# Designing a minibinder against PqqD

The target is bacterial pyrroloquinoline quinone biosynthesis protein PqqD.

Target sequence: MLNKKLKLSPSVLKRFEPSVGYCFYNARNKACINTDYTSGTIVAALDGTLSVKEVLDILLENNKDVSSETLKEKLVNIFETLLKEEFLDEID

Starting binder sequence: MLQKYKKLIEEATEDLLERIKYKKKIGEKVPKERVMKLFNIVESLVIKMAEKIEDEKEREEVLKNVLEQLEEKRKQLLDEIDKEFSNN

Structure prediction before any mutation:
């Protein structure tokens, strides 16, 4: 996972929901998922340029009061789910 | 490349402004620190992505413009927070 470069799929539409965070709709499979503000901000920015590890390092630098293992586990789980549901594409 | 990063910064800033407006509408406060933490993540992402541009001339131009926009948007967010949550 950490060496992968991920991109938001072009079939995905983003909507900001100020009461909760973000909603992503996948037009290819008609799936919808809600995220918090932080996760949605990251997911919306993914264009295949950064590795998962580089994204994690940015999160760790900006969240020094949270366990690195906890952040890593959460990030990996979110990205695995989004890959499985085709919201994210892996860049080879 | 520059246009993509400018749009990303613009949209992220607009979302944060909308969140501030929403919190004021429902009578709640958003701590300045929490708003700026999210902005700092956007800033870090965009700077890191721009640093990977292979062409040195393009990289320097994109970084210059991105940094200018980030500073402008940071001031805009801080001013809005002060305006919306100064005094009750």

Nothing here is measured in a lab: every structure and outcome is a computational prediction.

## Round 1: L8F, E11Y and N40G

Problem: Are the binder changes L8F, E11Y and N40G deleterious to binding?

Solution: No, they are predicted to be neutral. In the binder's first helix, F8 adds target T41 to leucine's contact with A45, but Y11 gives up the salt bridge to target K14. Position 40, in the second helix, only grazes target N62 either way. Gains and losses may cancel, and the starting sequence remains the working design.

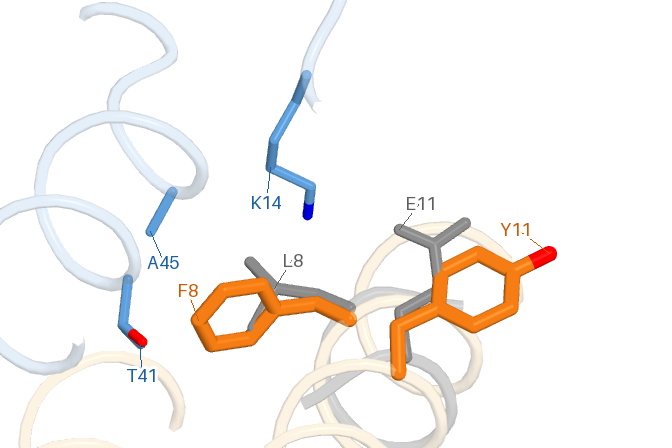
L8F and E11Y near target K14, T41 and A45, with old side chains gray, new ones orange and target residues blue. In every panel, a dashed line is a polar contact in that particular model; the discussion ignores those that don't recur across predictions.

## Round 2: R19Q

Problem: Does R19Q improve complementarity with the target?

Solution: No, predicted binding is unchanged. Glutamine lies against target F16 and Y37 just as arginine does, suggesting that this first-helix position needs no positive charge. Binder D15 gains a salt bridge to target K14, without evident benefit. R19 stays.

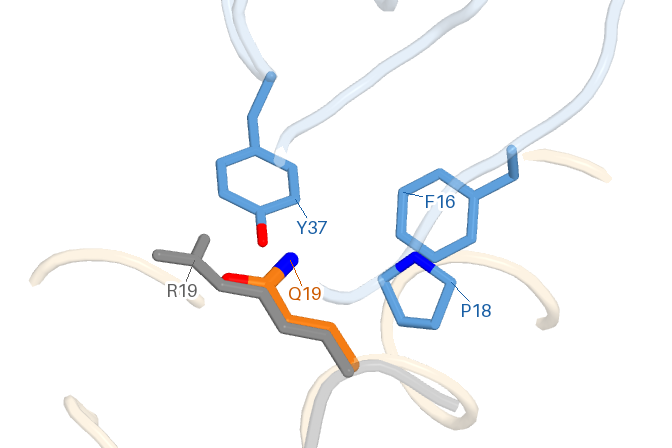
R19Q with target F16, P18 and Y37.

## Round 3: E18F, R19H and M49Y

Problem: Would swapping the working design for the E18F, R19H, M49Y variant improve our hit?

Solution: No, it is a large predicted setback and is dropped. F18 keeps glutamate's contacts with target F16 and P18. H19 leaves F16 and hydrogen-bonds to target Y37 and the P18 backbone. In the second helix, Y49 retains target T49 and L50, reaches D47 and hydrogen-bonds to the A45 backbone. These added contacts do not explain the loss, and no single change can be blamed.

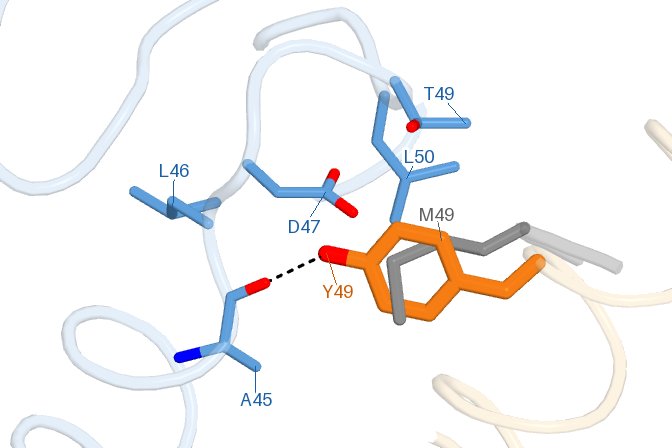
M49Y with target A45, L46, D47, T49 and L50.

## Round 4: L8M, N40S and S44V

Problem: How would you describe the impact of L8M, N40S and S44V on binding?

Solution: Negative, according to the prediction, so none is kept. M8 reaches target D47 as well as A45, S40 gains a hydrogen bond to target N62, and V44 rests on target I58 as serine does. The contacts reveal no cause, although β-branched valine generally suits a helix poorly.

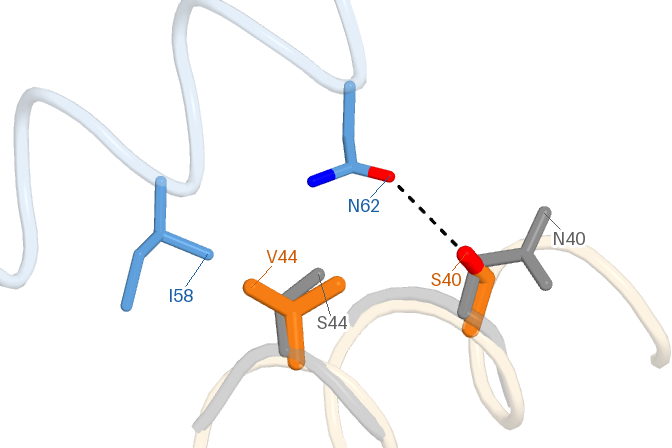
S44V and N40S with target I58 and N62.

## Round 5: E18Q

Problem: In your view, is E18Q a gain or a loss for binding?

Solution: Seemingly neither; it is a predicted wash. Glutamine holds target F16 but lets go of P18, while binder D15 again pairs with target K14. The charge at position 18 appears dispensable, but E18 stays.

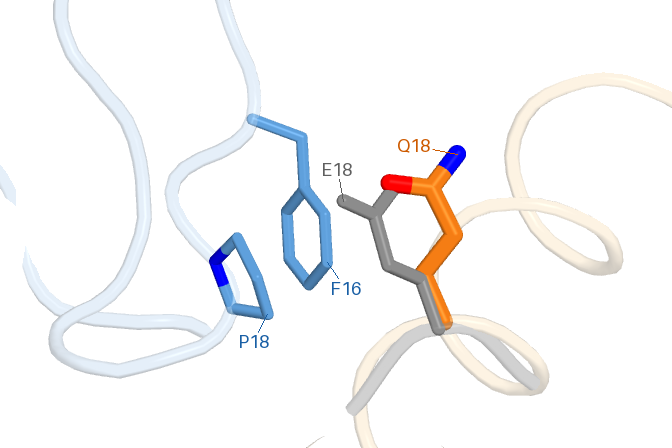
E18Q with target F16 and P18.

## Round 6: R19L

Problem: Gain, loss or no change from R19L?

Solution: A predicted gain, and L19 joins the working design. Leucine keeps arginine's contacts with target F16 and Y37 and adds P18. A compact hydrophobic side chain plausibly fits these three rings better than a long polar one. The salt bridge from binder D15 to target K14 also forms, but it appears in neutral rounds 2 and 5, so it is an unlikely explanation.

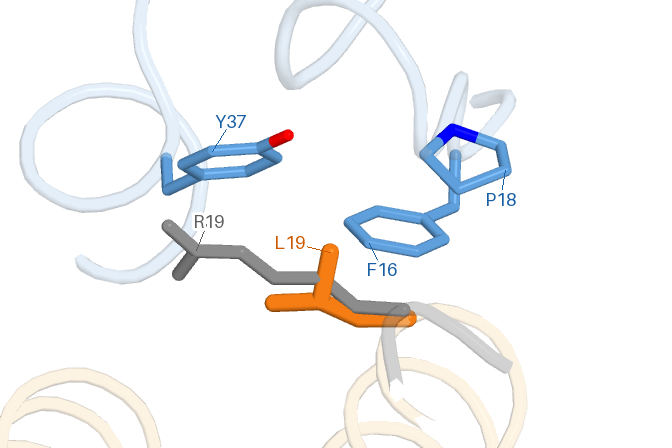
R19L with target F16, P18 and Y37.

## Round 7: S44Q

Problem: Is S44Q deleterious to binding?

Solution: No, it is computed to be neutral. The longer glutamine keeps serine's contact with target I58 and hydrogen-bonds to target N62, while binder K48 slips off I58. An exposed hydrogen bond competes with water and may add little. S44 stays in the working design.

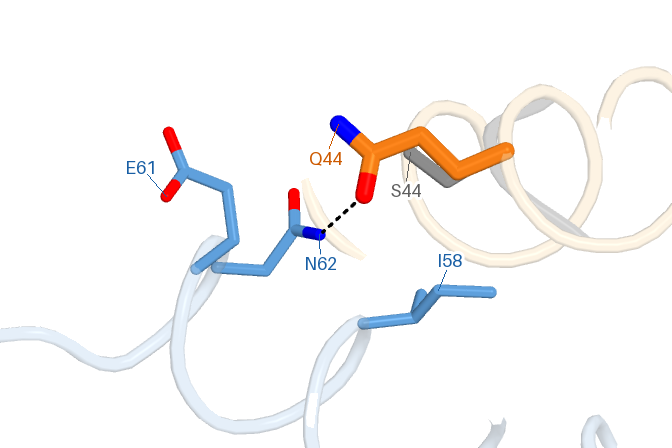
S44Q with target I58, E61 and N62.

## Round 8: E18Q, L19Y and K52R

Problem: Do E18Q, L19Y and K52R improve complementarity at the interface?

Solution: No, modelled binding is unchanged, and none is adopted. Q18 loses target P18, while Y19 meets the same three rings as leucine. In the second helix, R52 preserves the salt bridge to target E54 and trades contact with L50 for a hydrogen bond to the T49 backbone. It also nears target K5, whose like charge may offset any benefit.

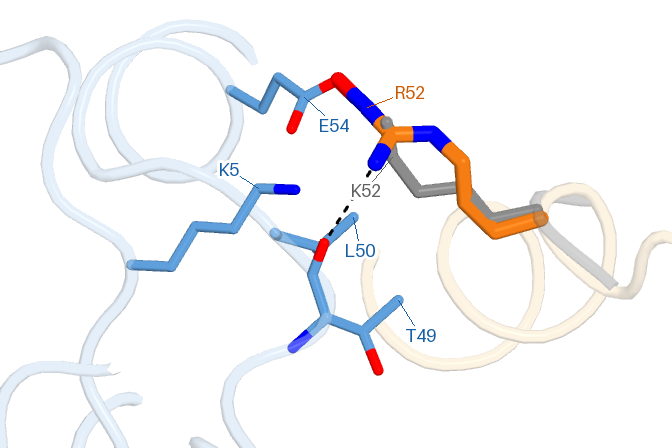
K52R with target K5, T49, L50 and E54.

## Round 9: E18M, R34H and K48R

Problem: Would replacing the working design with the E18M, R34H, K48R variant improve our hit?

Solution: No, it is predicted to be a lateral move and is set aside. M18 keeps target F16 but loses P18. In the second helix, H34 settles against target Y37, which arginine only brushes, and R48 holds target L50 and I58 but leaves E54. These look like small trades at tolerant positions.

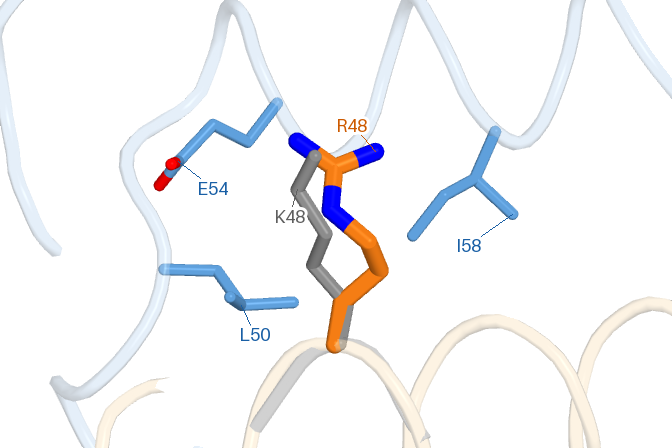
K48R with target L50, E54 and I58.

## Round 10: R34H, L45S and M49Y

Problem: How would you describe the impact of R34H, L45S and M49Y?

Solution: Strongly negative in the prediction, so all are discarded. H34 rests on target Y37 and T38. S45 abandons leucine's hydrophobic partners, target I42 and I58, for T49, while Y49 loses target L50 and scarcely reaches T49. Lost nonpolar packing along the second helix is a likely cause, though the effects at binder positions 45 and 49 cannot be separated.

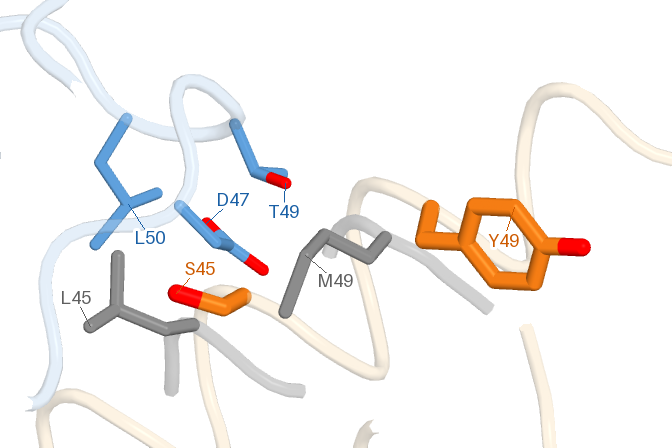
L45S and M49Y with target D47, T49 and L50, with the old binder laid onto the new pose.

## Round 11: E11M, L19K and L45M

Problem: Would you call E11M, L19K and L45M a gain or a loss for binding?

Solution: Seemingly a loss, as modelled, and the working design stands. M11 cannot form glutamate's salt bridge to target K14. K19 loses target P18 and brings charge back beside the aromatic rings. M45 adds target A45 and L50 to I42 and I58, while binder K52 approaches the like-charged target K5. Any of these shifts could contribute.

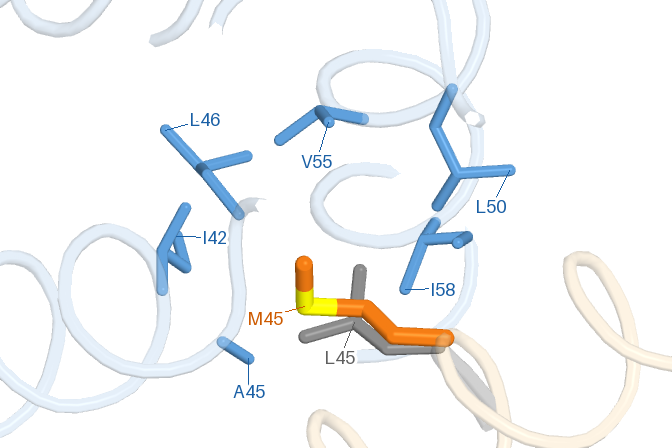
L45M with target I42, A45, L46, L50, V55 and I58.

## Round 12: L19F, S44N and K48L

Problem: Gain, loss or no change from L19F, S44N and K48L?

Solution: No change is predicted, and none is kept. F19 contacts target F16 and Y37 but misses P18. N44 stays on target I58, while L48 keeps L50 and E54 but loses I58. Together with round 8, this suggests that position 19 tolerates aromatic rings, with no sign of an advantage over leucine.

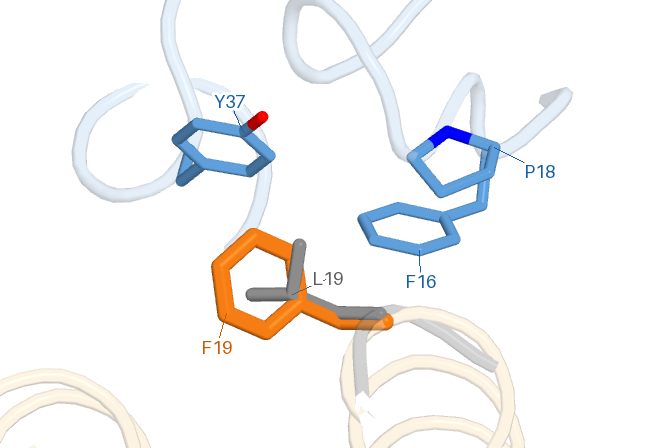
L19F with target F16, P18 and Y37.

## Round 13: D15H, R34L and L38F

Problem: Are D15H, R34L and L38F deleterious to binding?

Solution: Yes, they are predicted to be deleterious and are dropped. H15 keeps aspartate's packing against target F16 and Y22 and its hydrogen bond to the latter, but loses the K14 salt bridge. L34 rests on target Y37, and the bulkier F38 exchanges target T38 for Y22 and T41. Binder E18 loses target P18 and binder L19 loses F16, so the cost may lie in a disturbed first helix.

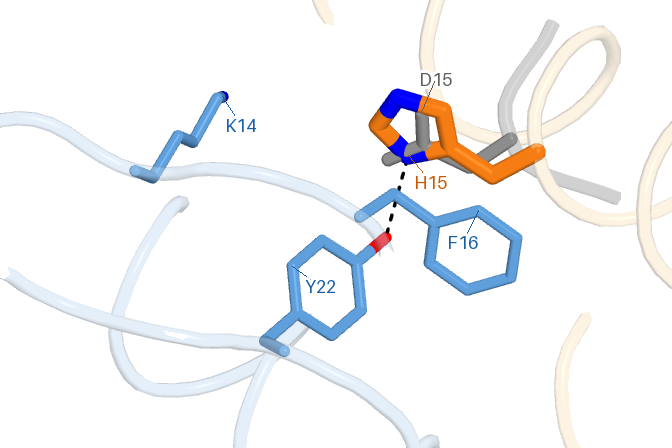
D15H with target K14, F16 and Y22.

## Round 14: M1S, K37Y and S44Q

Problem: Do M1S, K37Y and S44Q improve complementarity with the target?

Solution: Yes, predicted binding improves, and all three enter the working design. Where lysine only skims the target, binder Y37 lies against target T38, N62 and N63 and hydrogen-bonds to N63. Tyrosine offers this polar patch both a broad ring and a hydroxyl. Q44 repeats its hydrogen bond to target N62, and position 1 makes no lasting contact before or after. Since S44Q alone is neutral, K37Y is the likeliest contributor, though it is never tested alone.

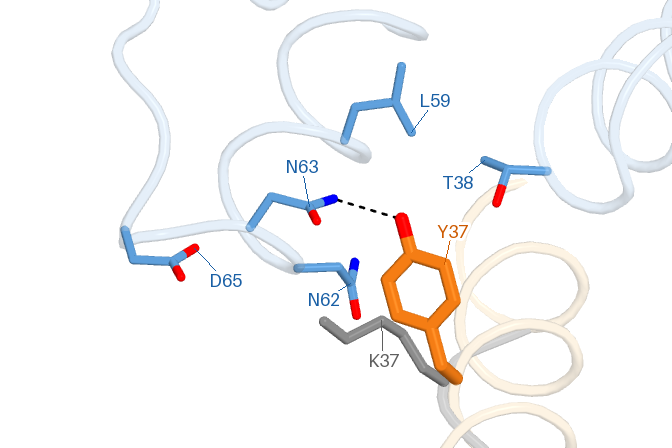
K37Y with target T38, L59, N62, N63 and D65.

## Round 15: R34I

Problem: Would swapping the working design for the R34I variant improve our hit?

Solution: No, the predicted move is sideways. In the working design R34 now leans on target Y37, whereas isoleucine makes no lasting contact. That interaction therefore seems to contribute little. R34 stays.

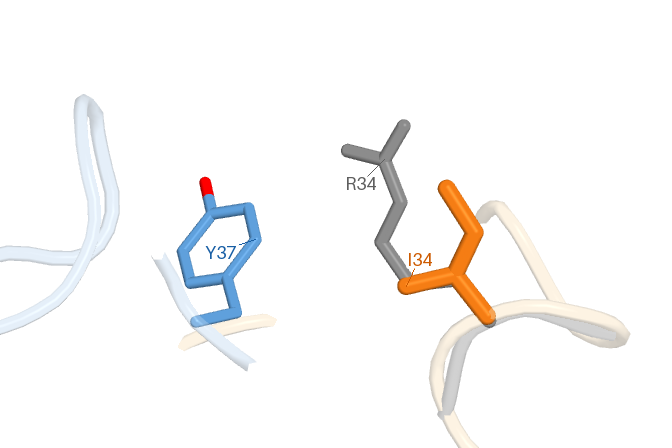
R34I with target Y37.

## Round 16: M49H

Problem: How would you describe the impact of M49H on binding?

Solution: Strongly negative, as computed, so M49 stays. Methionine now spans target A45, D47, T49 and L50, but histidine keeps only T49, with a hydrogen bond. The salt bridges from binder K4 to target D47 and from binder D15 to target K14 also disappear. This lone change suggests that the site needs a flexible nonpolar chain, consistent with the large losses in both variants containing M49Y.

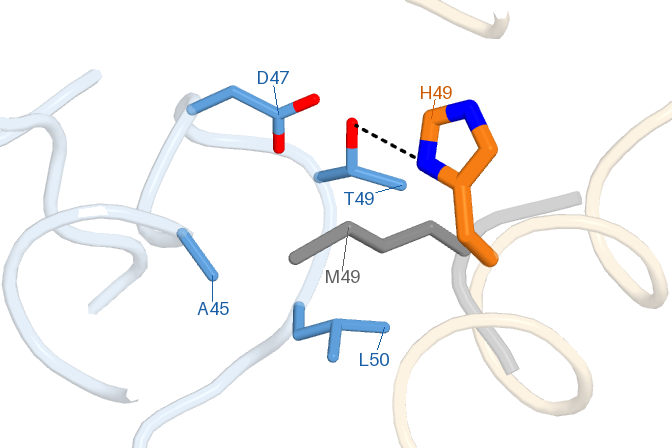
M49H with target A45, D47, T49 and L50.

## Round 17: V35I

Problem: Would you judge V35I a gain or a loss for binding?

Solution: Seemingly neither, by the prediction. Neither side chain at this second-helix position holds a contact with the target, so the extra carbon presumably has nothing to offer the interface. V35 stays.

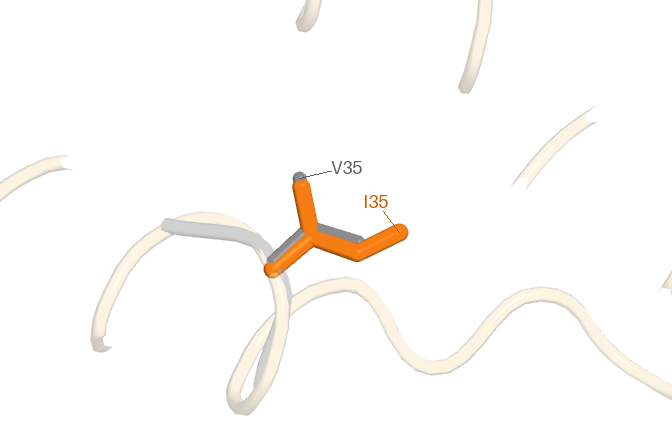
V35I, with no target residue close enough to draw.

## Round 18: E18V, L38Y and M49N

Problem: Gain, loss or no change from E18V, L38Y and M49N?

Solution: A predicted loss, and none is kept. V18 preserves the contacts with target F16 and P18, while Y38 keeps target Y37 but loses T38. N49 hydrogen-bonds to target T49 and retains L50, but gives up A45 and D47. Binder D15 also loses its salt bridge to target K14. The result fits a preference for methionine at position 49, although the other changes may share the blame.

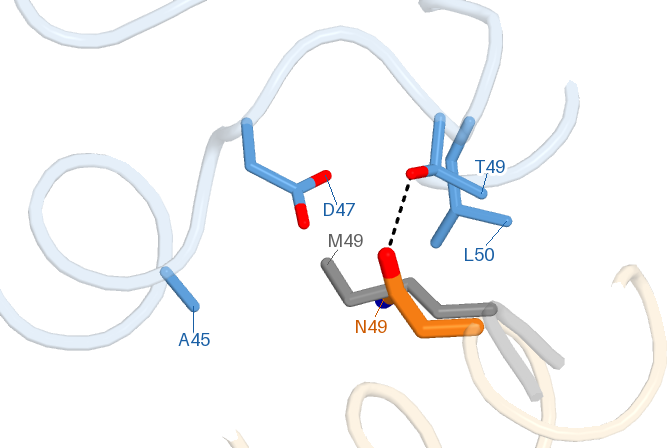
M49N with target A45, D47, T49 and L50.

## The final design and what PqqD asks of a binder

The best design overall comes from round 14 and carries M1S, R19L, K37Y and S44Q. It is predicted to bind far better than the start, with a confidently modelled interface.

Final binder sequence: SLQKYKKLIEEATEDLLELIKYKKKIGEKVPKERVMYLFNIVEQLVIKMAEKIEDEKEREEVLKNVLEQLEEKRKQLLDEIDKEFSNN

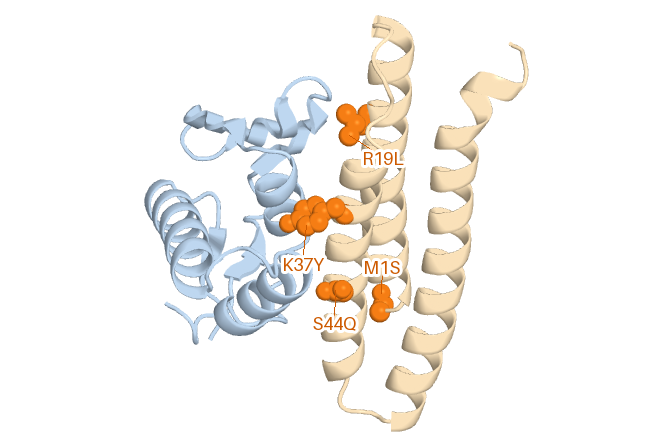
The whole final complex, with the target pale blue, the binder pale orange and side chains that differ from the start as orange spheres.

Along the binder's first helix, the predictions favor a hydrophobic residue, with leucine sufficient, at position 19 against target F16, P18 and Y37. Binder K4, E11 and D15 supply complementary charges for target D47 and K14, though none is tested alone.

Along the second helix, they favor methionine at position 49 against target A45, D47, T49 and L50 and, less certainly, leucine at 45 against target I42 and I58. Tyrosine at binder position 37, accompanied by Q44, appears to suit the polar patch around target N62 and N63. Binder positions 18, 34, 35 and 48 seem more forgiving.

The predictions argue most strongly against rings or polar side chains at binder position 49. Serine at 45, lysine at 19 and aromatics at 38 also deserve caution, although each appears only alongside other changes. Extra contacts and hydrogen bonds do not reliably improve predicted binding, especially when they displace nonpolar packing.